# Design review: a minibinder for a Streptosporangiales CBS domain protein

The target is a CBS domain-containing protein from Streptosporangiales. Its site centers on a loop near the N-terminus, where hydrophobic side chains and exposed backbone lie close to positively charged residues.

Target sequence: MRIANVYRPLVFGCSVSATLPEVARRMTEKNIGALAVLEADRVAGVITERDLVTALATSDDPAGLSAGMCASSDIKTATLDEDTREVARRMLDHGIRHIPVDQDGRLIGMVSMRDLLALETLAP

Starting binder, 89 residues: SKRLEKIKKILKKIKKILEKVPSPVPEQIKENLFKNMLENFELVDTEDDEEDEFAARAWAEHIKRHYPEISPETLERVLELLREAARAQ

Predicted complex (target, then binder):
Amino acid sequence: MRIANVYRPLVFGCSVSATLPEVARRMTEKNIGALAVLEADRVAGVITERDLVTALATSDDPAGLSAGMCASSDIKTATLDEDTREVARRMLDHGIRHIPVDQDGRLIGMVSMRDLLALETLAP
Amino acid sequence: SKRLEKIKKILKKIKKILEKVPSPVPEQIKENLFKNMLENFELVDTEDDEEDEFAARAWAEHIKRHYPEISPETLERVLELLREAARAQ
């Protein structure tokens, strides 16, 4: 199975200028761990729960930071053509439960380990 | 809820349209696609036009990956239905 058919697309976003408290509230309200970071109607990046944790750990004033300042640009990703079993193995090896999906340098979605394991048990 | 039933009805219309489009994806994976869409559209804010449009376009692109031979005309029909699902009240 290919990642292209199983990833969850980024369907919720926030402004590049959204503050981290606003980001956290939106993640909670939507029950999701990642948001598209939008600038002029295009996806400029992705901000994740891990990015929020990093900001809390490294900033004296994390509430004053914006999504644009904190969105990850150098993260491990999966690509659309990758096999789901290979991605799951890589996630297990690195202790990753969620991995962003990249298309041509743009982050377009997420895959969870739970989703991948469920697909391996249900898909023919 | 009444909104949930409207979203289900719209997604069923989309499913009927897509039944005529060839797809290399197993049926079980296509069923998961529709389950995931339902879950997401329940969470879309119907009063936020930017969120509605972004969600509709993201799901249209994802549908295209499941139905790579979909015509641009058919995809536009699906996109309009996805916009309806995002706005359902």

Nothing here is measured; all structures and binding effects are computational predictions.

At the start, binder helix 3 follows the target loop from Y7 to F12, while helix 2 reaches target M1, R8 and K30. Below, residues belong to the binder unless marked as the target's.

## Helices 2 and 3 along the target loop

Following N40D/L43Y, the complex shows greatly improved predicted binding. On helix 2, D40 keeps its contact with target V11 and adds a salt bridge to target R8. Y43 retains the leucine's contacts with target F12 and K30 and extends to target N31. Charge pairing is a plausible source of the gain, though neither edit is tested alone. This variant becomes the baseline.

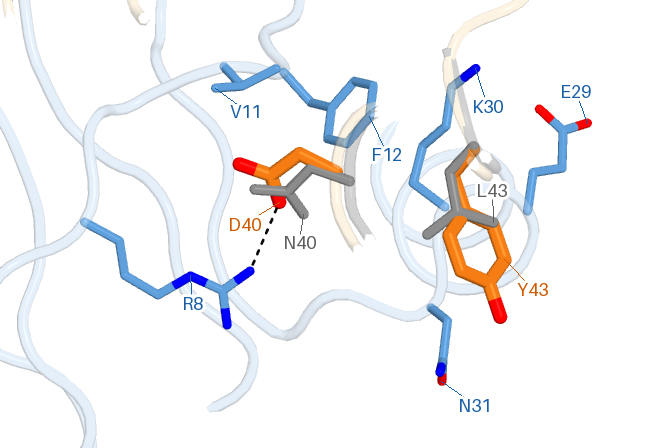
L43Y and N40D near target R8, F12, K30 and N31, with old side chains gray, new ones orange and target residues blue. Each close-up shows one of several predicted models, with close polar atoms joined by dashes; a bond that most other predictions lack is treated as absent in the text.

Judged against the baseline, D40N/Y43D/W59Y/H62E confers much weaker predicted binding. N40 gives up the salt bridge, and D43 keeps only a backbone hydrogen bond to target K30. On helix 3, E62 loses histidine's bond to the target Y7 backbone, while Y59 covers the same residues as tryptophan. Any of these losses could contribute.

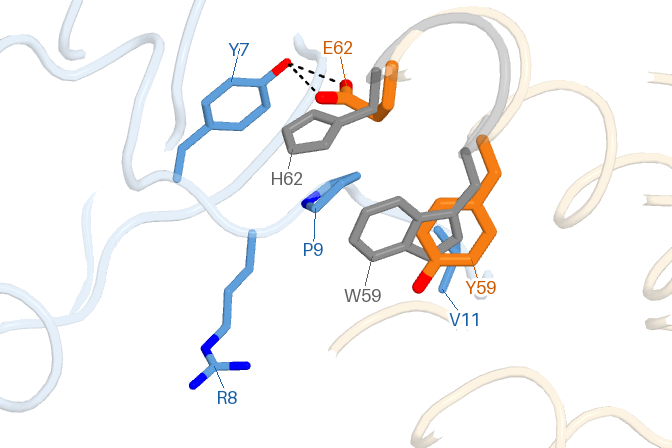
H62E and W59Y beside target Y7, R8, P9 and V11.

L33I/F54Y leaves the design a weaker binder in the model. Position 33 makes no lasting target contact either way. On helix 3, Y54 trades packing against target V11 and L38 for contact with target L10 and a hydrogen bond to the target V11 backbone. That bond may not repay the hydrophobic contact lost here and at V44.

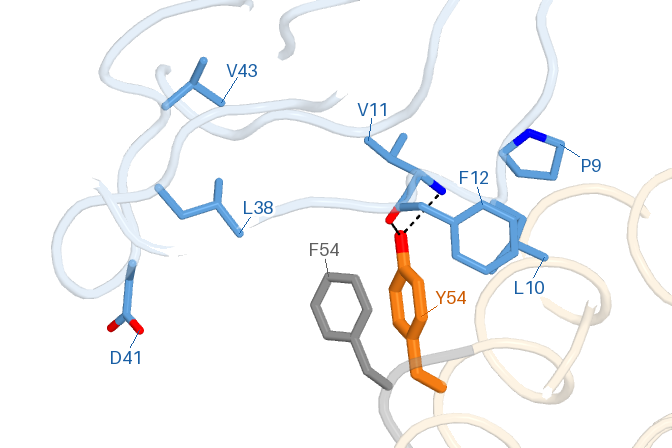
F54Y among target L10, V11, F12 and L38.

The predicted effect of P26S/F54Y/A58R/W59Y on binding is favorable. Where alanine rested against target V11, the long R58 side chain hydrogen-bonds to the backbone of target P9 and I108. The binder shifts, bringing Y54, R58 and Y59 around target L10, and Q28 and N32 against target L119. Loop residue S26 has no steady contact. Since F54Y also appears in the preceding, weaker variant, its value may depend on its neighbors. All four edits enter the baseline.

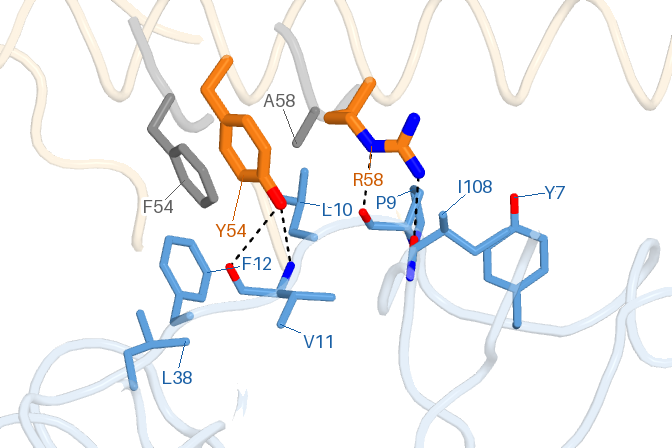
F54Y and A58R with target P9, L10, V11 and I108.

## The central patch and its flanks

Following I29M/Y59F, modelled binding is severely impaired. M29 on helix 2 still meets target M1 and N5, and F59 still covers target P9 and L10, although D40 slips away from target L10. Such similar contacts do not explain so large a drop.

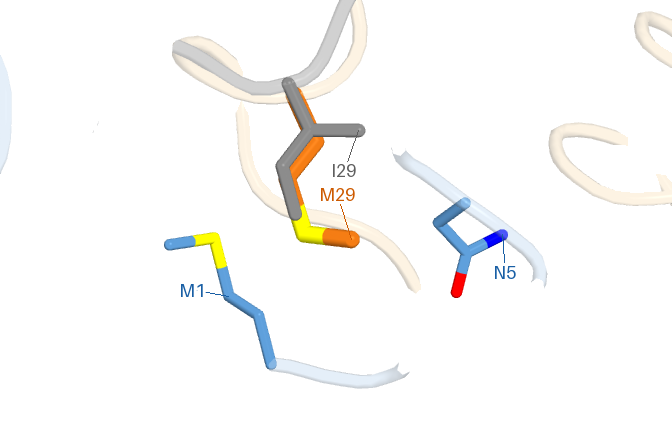
I29M beside target M1 and N5.

Against the baseline, V44W/R58V confers sharply diminished predicted binding. W44, in the loop after helix 2, gains packing with target L10 and F12. V58 lies against target P9 and L10 but cannot make arginine's hydrogen bonds. E51 also loses target F12 and its salt bridge to target K30, so the bulky tryptophan may be displacing a useful neighbor.

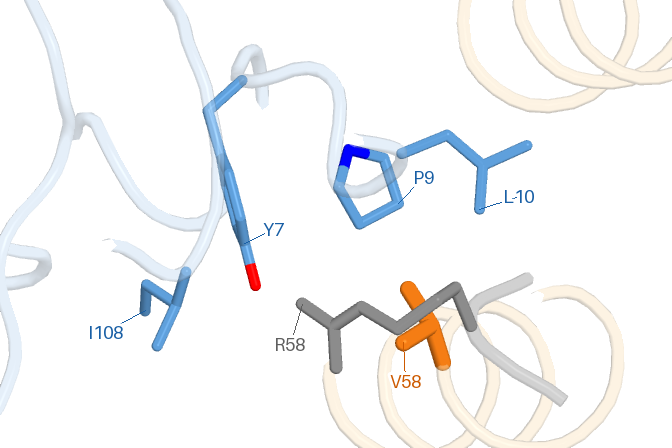
R58V with target P9, L10 and I108.

N32D/Y43W leaves a binder predicted to be far weaker. W43 reproduces the tyrosine's contacts, but D32 nearly lets go of target L119, and Q28 loses its bond to that residue's backbone. A carboxylate may be poorly suited beside this leucine, though a cost from tryptophan cannot be excluded.

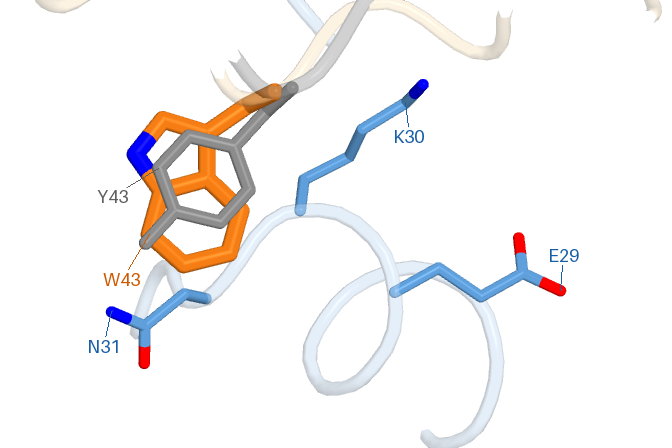
Y43W near target E29, K30 and N31.

The computed effect of I29E/E39L/D45N/E51D is strongly unfavorable. L39 forfeits a salt bridge with target R8, and E29 leaves target M1 while gaining a hydrogen bond to target N5. N45 remains peripheral, and D51 pairs with target R26 as well as target K30. The losses on helix 2 seem the likelier cause.

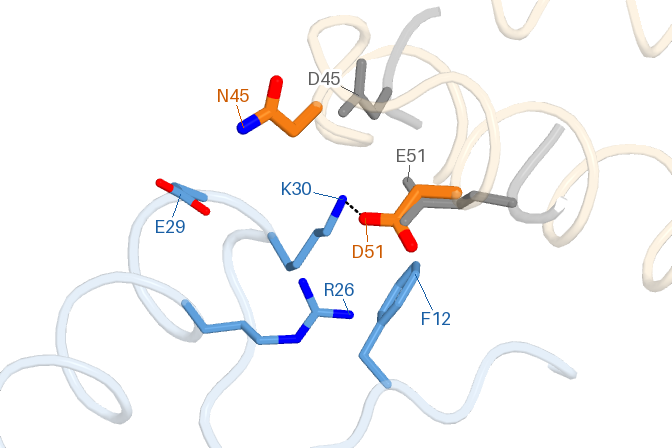
E51D and D45N near target F12, R26, E29 and K30.

Following Q28L/Y59A, the complex shows much poorer predicted binding. L28 exchanges the hydrogen bond to target L119 for contact with target L122. A59 no longer covers target P9 and only grazes target L10, from which Y54 and R58 also withdraw. Removing the ring probably loosens this cluster.

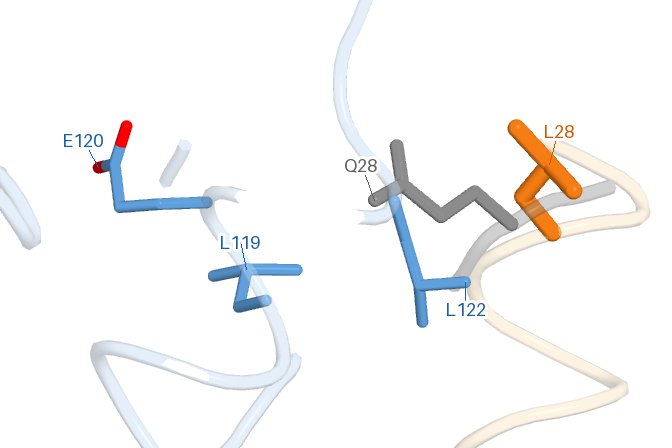
Q28L beside target L119, E120 and L122.

Compared with the baseline, D40R/Y43H is expected to bind far less well. H43 preserves the tyrosine's contacts, whereas R40 replaces a salt bridge with a positive charge next to target R8. Repulsion is the natural inference, consistent with the earlier results at position 40.

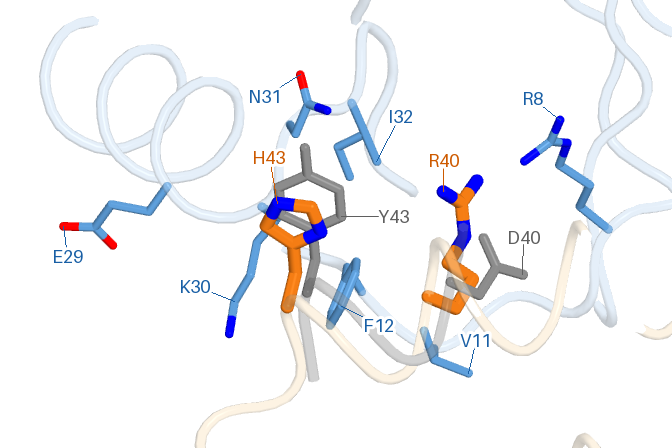
Y43H and D40R with target R8, F12, K30 and N31.

Q28K/Y43N leaves the design about as good a binder in the prediction. K28 keeps the bond to the target L119 backbone and spreads along target M1 and L122 to P124. N43 loses target N31 but adds a hydrogen bond to the target K30 backbone. The edits may each be tolerated or may offset each other, and neither is carried forward.

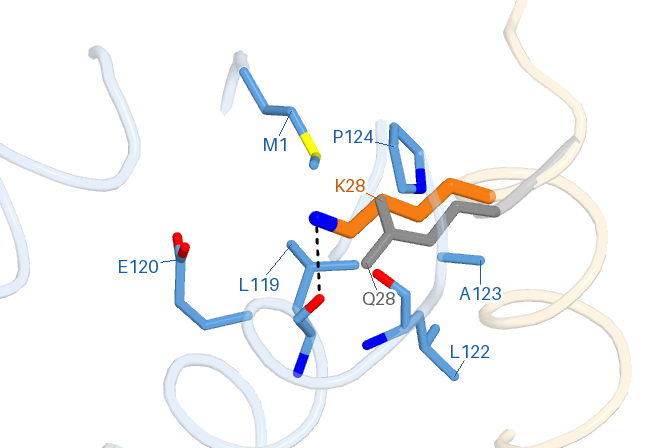
Q28K among target M1, L119, L122, A123 and P124.

The modelled effect of L33I/Y43N/V44I/R58A is roughly neutral. I33 stays off the interface, I44 only brushes it, and N43 retains packing with target K30. A58 gives up arginine's hydrogen bonds with no evident net cost, which suggests that they are dispensable, at least in this combination. The baseline stands.

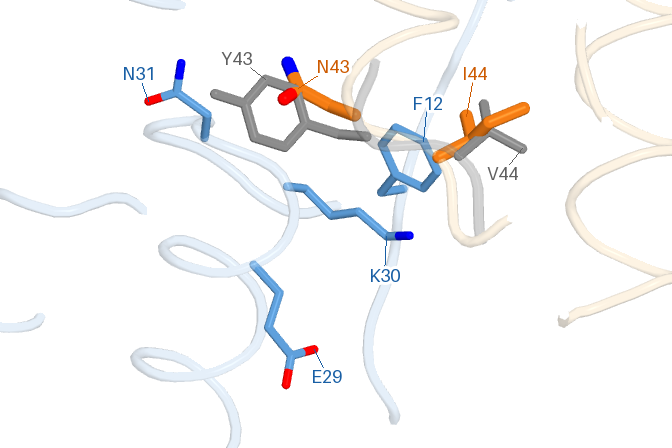
Y43N and V44I near target F12, K30 and N31.

## The surface around target Y7, R8 and P9

Following N36E/A55Y/R58V/R65W, predicted binding falls steeply. In the baseline, N36 hydrogen-bonds to target R8, A55 and R58 sit against target L10, and R65 meets target A4. The variant cannot be placed reliably on the target, so crowding by the new rings is only a guess.

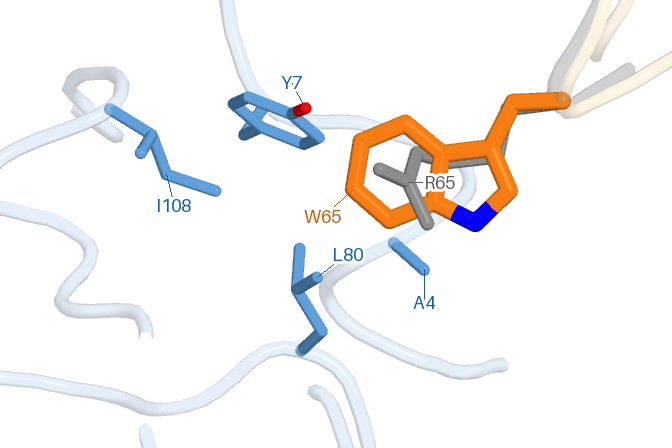
R65W, overlaid on the baseline pose, with target A4, Y7, L80 and I108.

Judged against the baseline, K35E/Y54W/R58W/H62W confers greatly reduced computed binding. K35E removes a positive charge near target R8, which should help in principle. However, the tryptophans all replace residues that hydrogen-bond to the target loop's backbone, and may be too large to fit. The modelled arrangement is too uncertain to show new contacts.

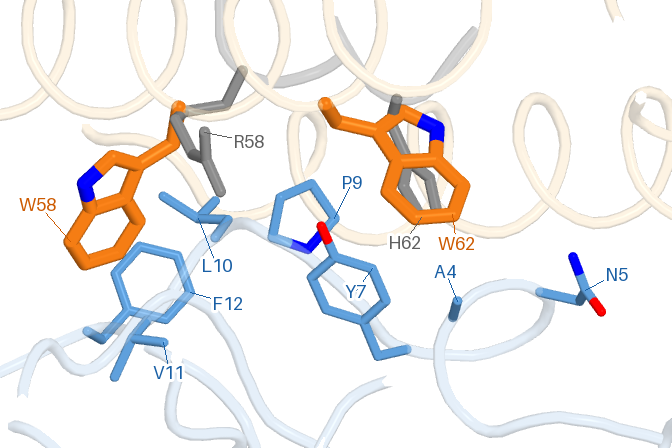
R58W and H62W with target Y7, P9, L10 and V11.

I29Q/N36S/Y43D/R58D leaves a much weaker predicted binder. The edits put polar or acidic side chains where the baseline rests against target M1, R8, K30 and L10. Lost packing across the site is plausible, but no dependable binding geometry emerges to confirm it.

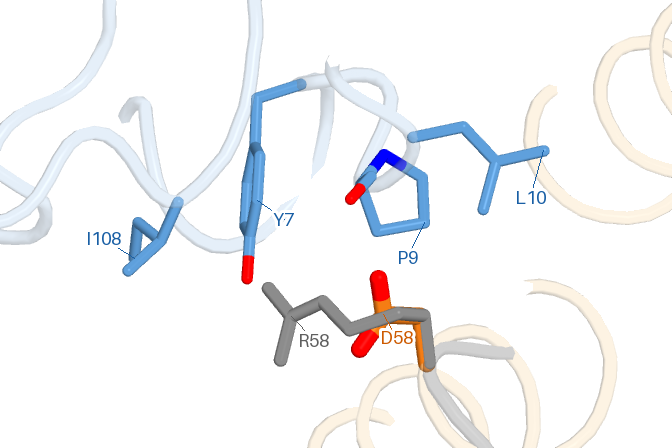
R58D, overlaid on the baseline pose, with target P9, L10 and I108.

The predicted effect of I29S/H62I is highly unfavorable. The small S29 scarcely reaches target M1 and N5, and nearby Q28 and N32 lose target L119. I62 still lies against target Y7 and P9 but lacks histidine's hydrogen bond. Both helices appear to lose some grip.

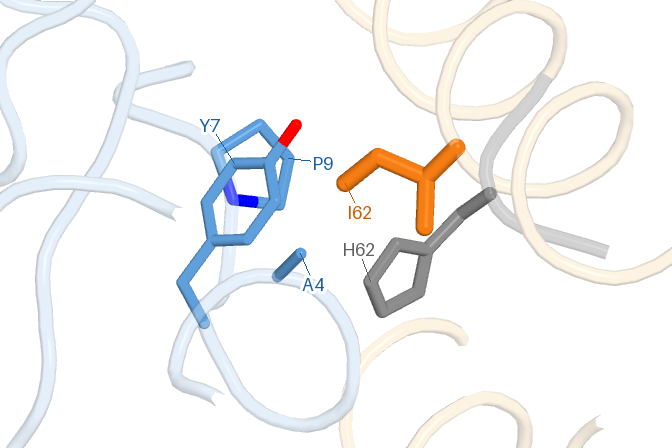
H62I beside target A4, Y7 and P9.

Following Y43L/H62F, the modelled complex shows impaired binding. L43 exchanges target N31 for target F12. F62 keeps a ring against target Y7 and P9 but cannot bond to the backbone. The drop is milder than in other variants that replace H62, hinting that a similarly sized ring does part of the job, although the accompanying edits differ.

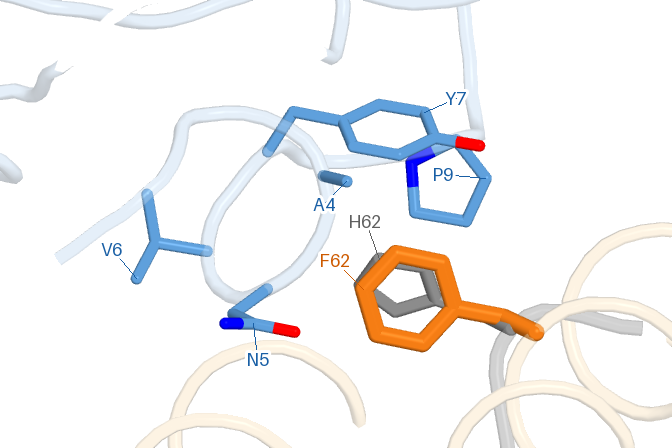
H62F near target A4, N5, Y7 and P9.

## The interface as a whole

The best design is the fourth variant, carrying P26S/N40D/L43Y/F54Y/A58R/W59Y. It is predicted to bind far better than the start, and its interface is modelled with confidence.

Final sequence: SKRLEKIKKILKKIKKILEKVPSPVSEQIKENLFKNMLEDFEYVDTEDDEEDEYAARRYAEHIKRHYPEISPETLERVLELLREAARAQ

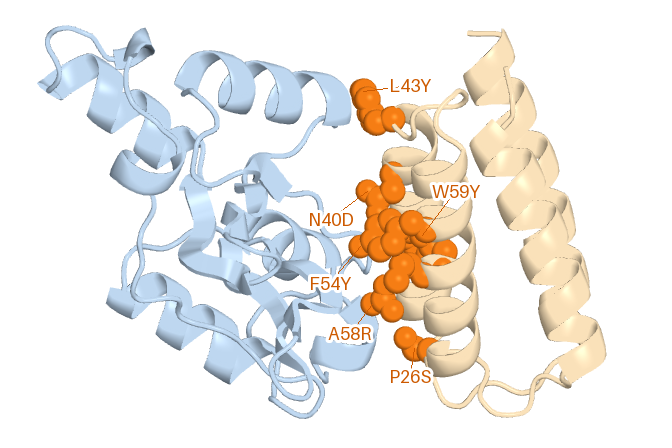
The final complex, with the target pale blue, the binder pale orange and side chains that differ from the start as orange spheres.

Every variant combines edits, so preferences at single positions are inferences. The predictions favor acidic side chains at 39 and 40 facing target R8, supported by N36. Along the target loop, they favor tyrosines at 54 and 59 together around target P9 to V11, and histidine at 62, which combines a compact ring with a bond to the target Y7 backbone. On the flanks, they favor isoleucine at 29 against target M1 and a hydrogen-bond donor at 28 for the target L119 backbone.

Positions 43 and 58 allow some latitude, with tyrosine or asparagine at 43 and arginine or alanine at 58 faring similarly in the combinations tried. The predictions argue against a positive charge at 40, acids at 32 or 43, polar residues at 29, loss of the ring or its hydroxyl at 59, and several added bulky aromatics along helix 3.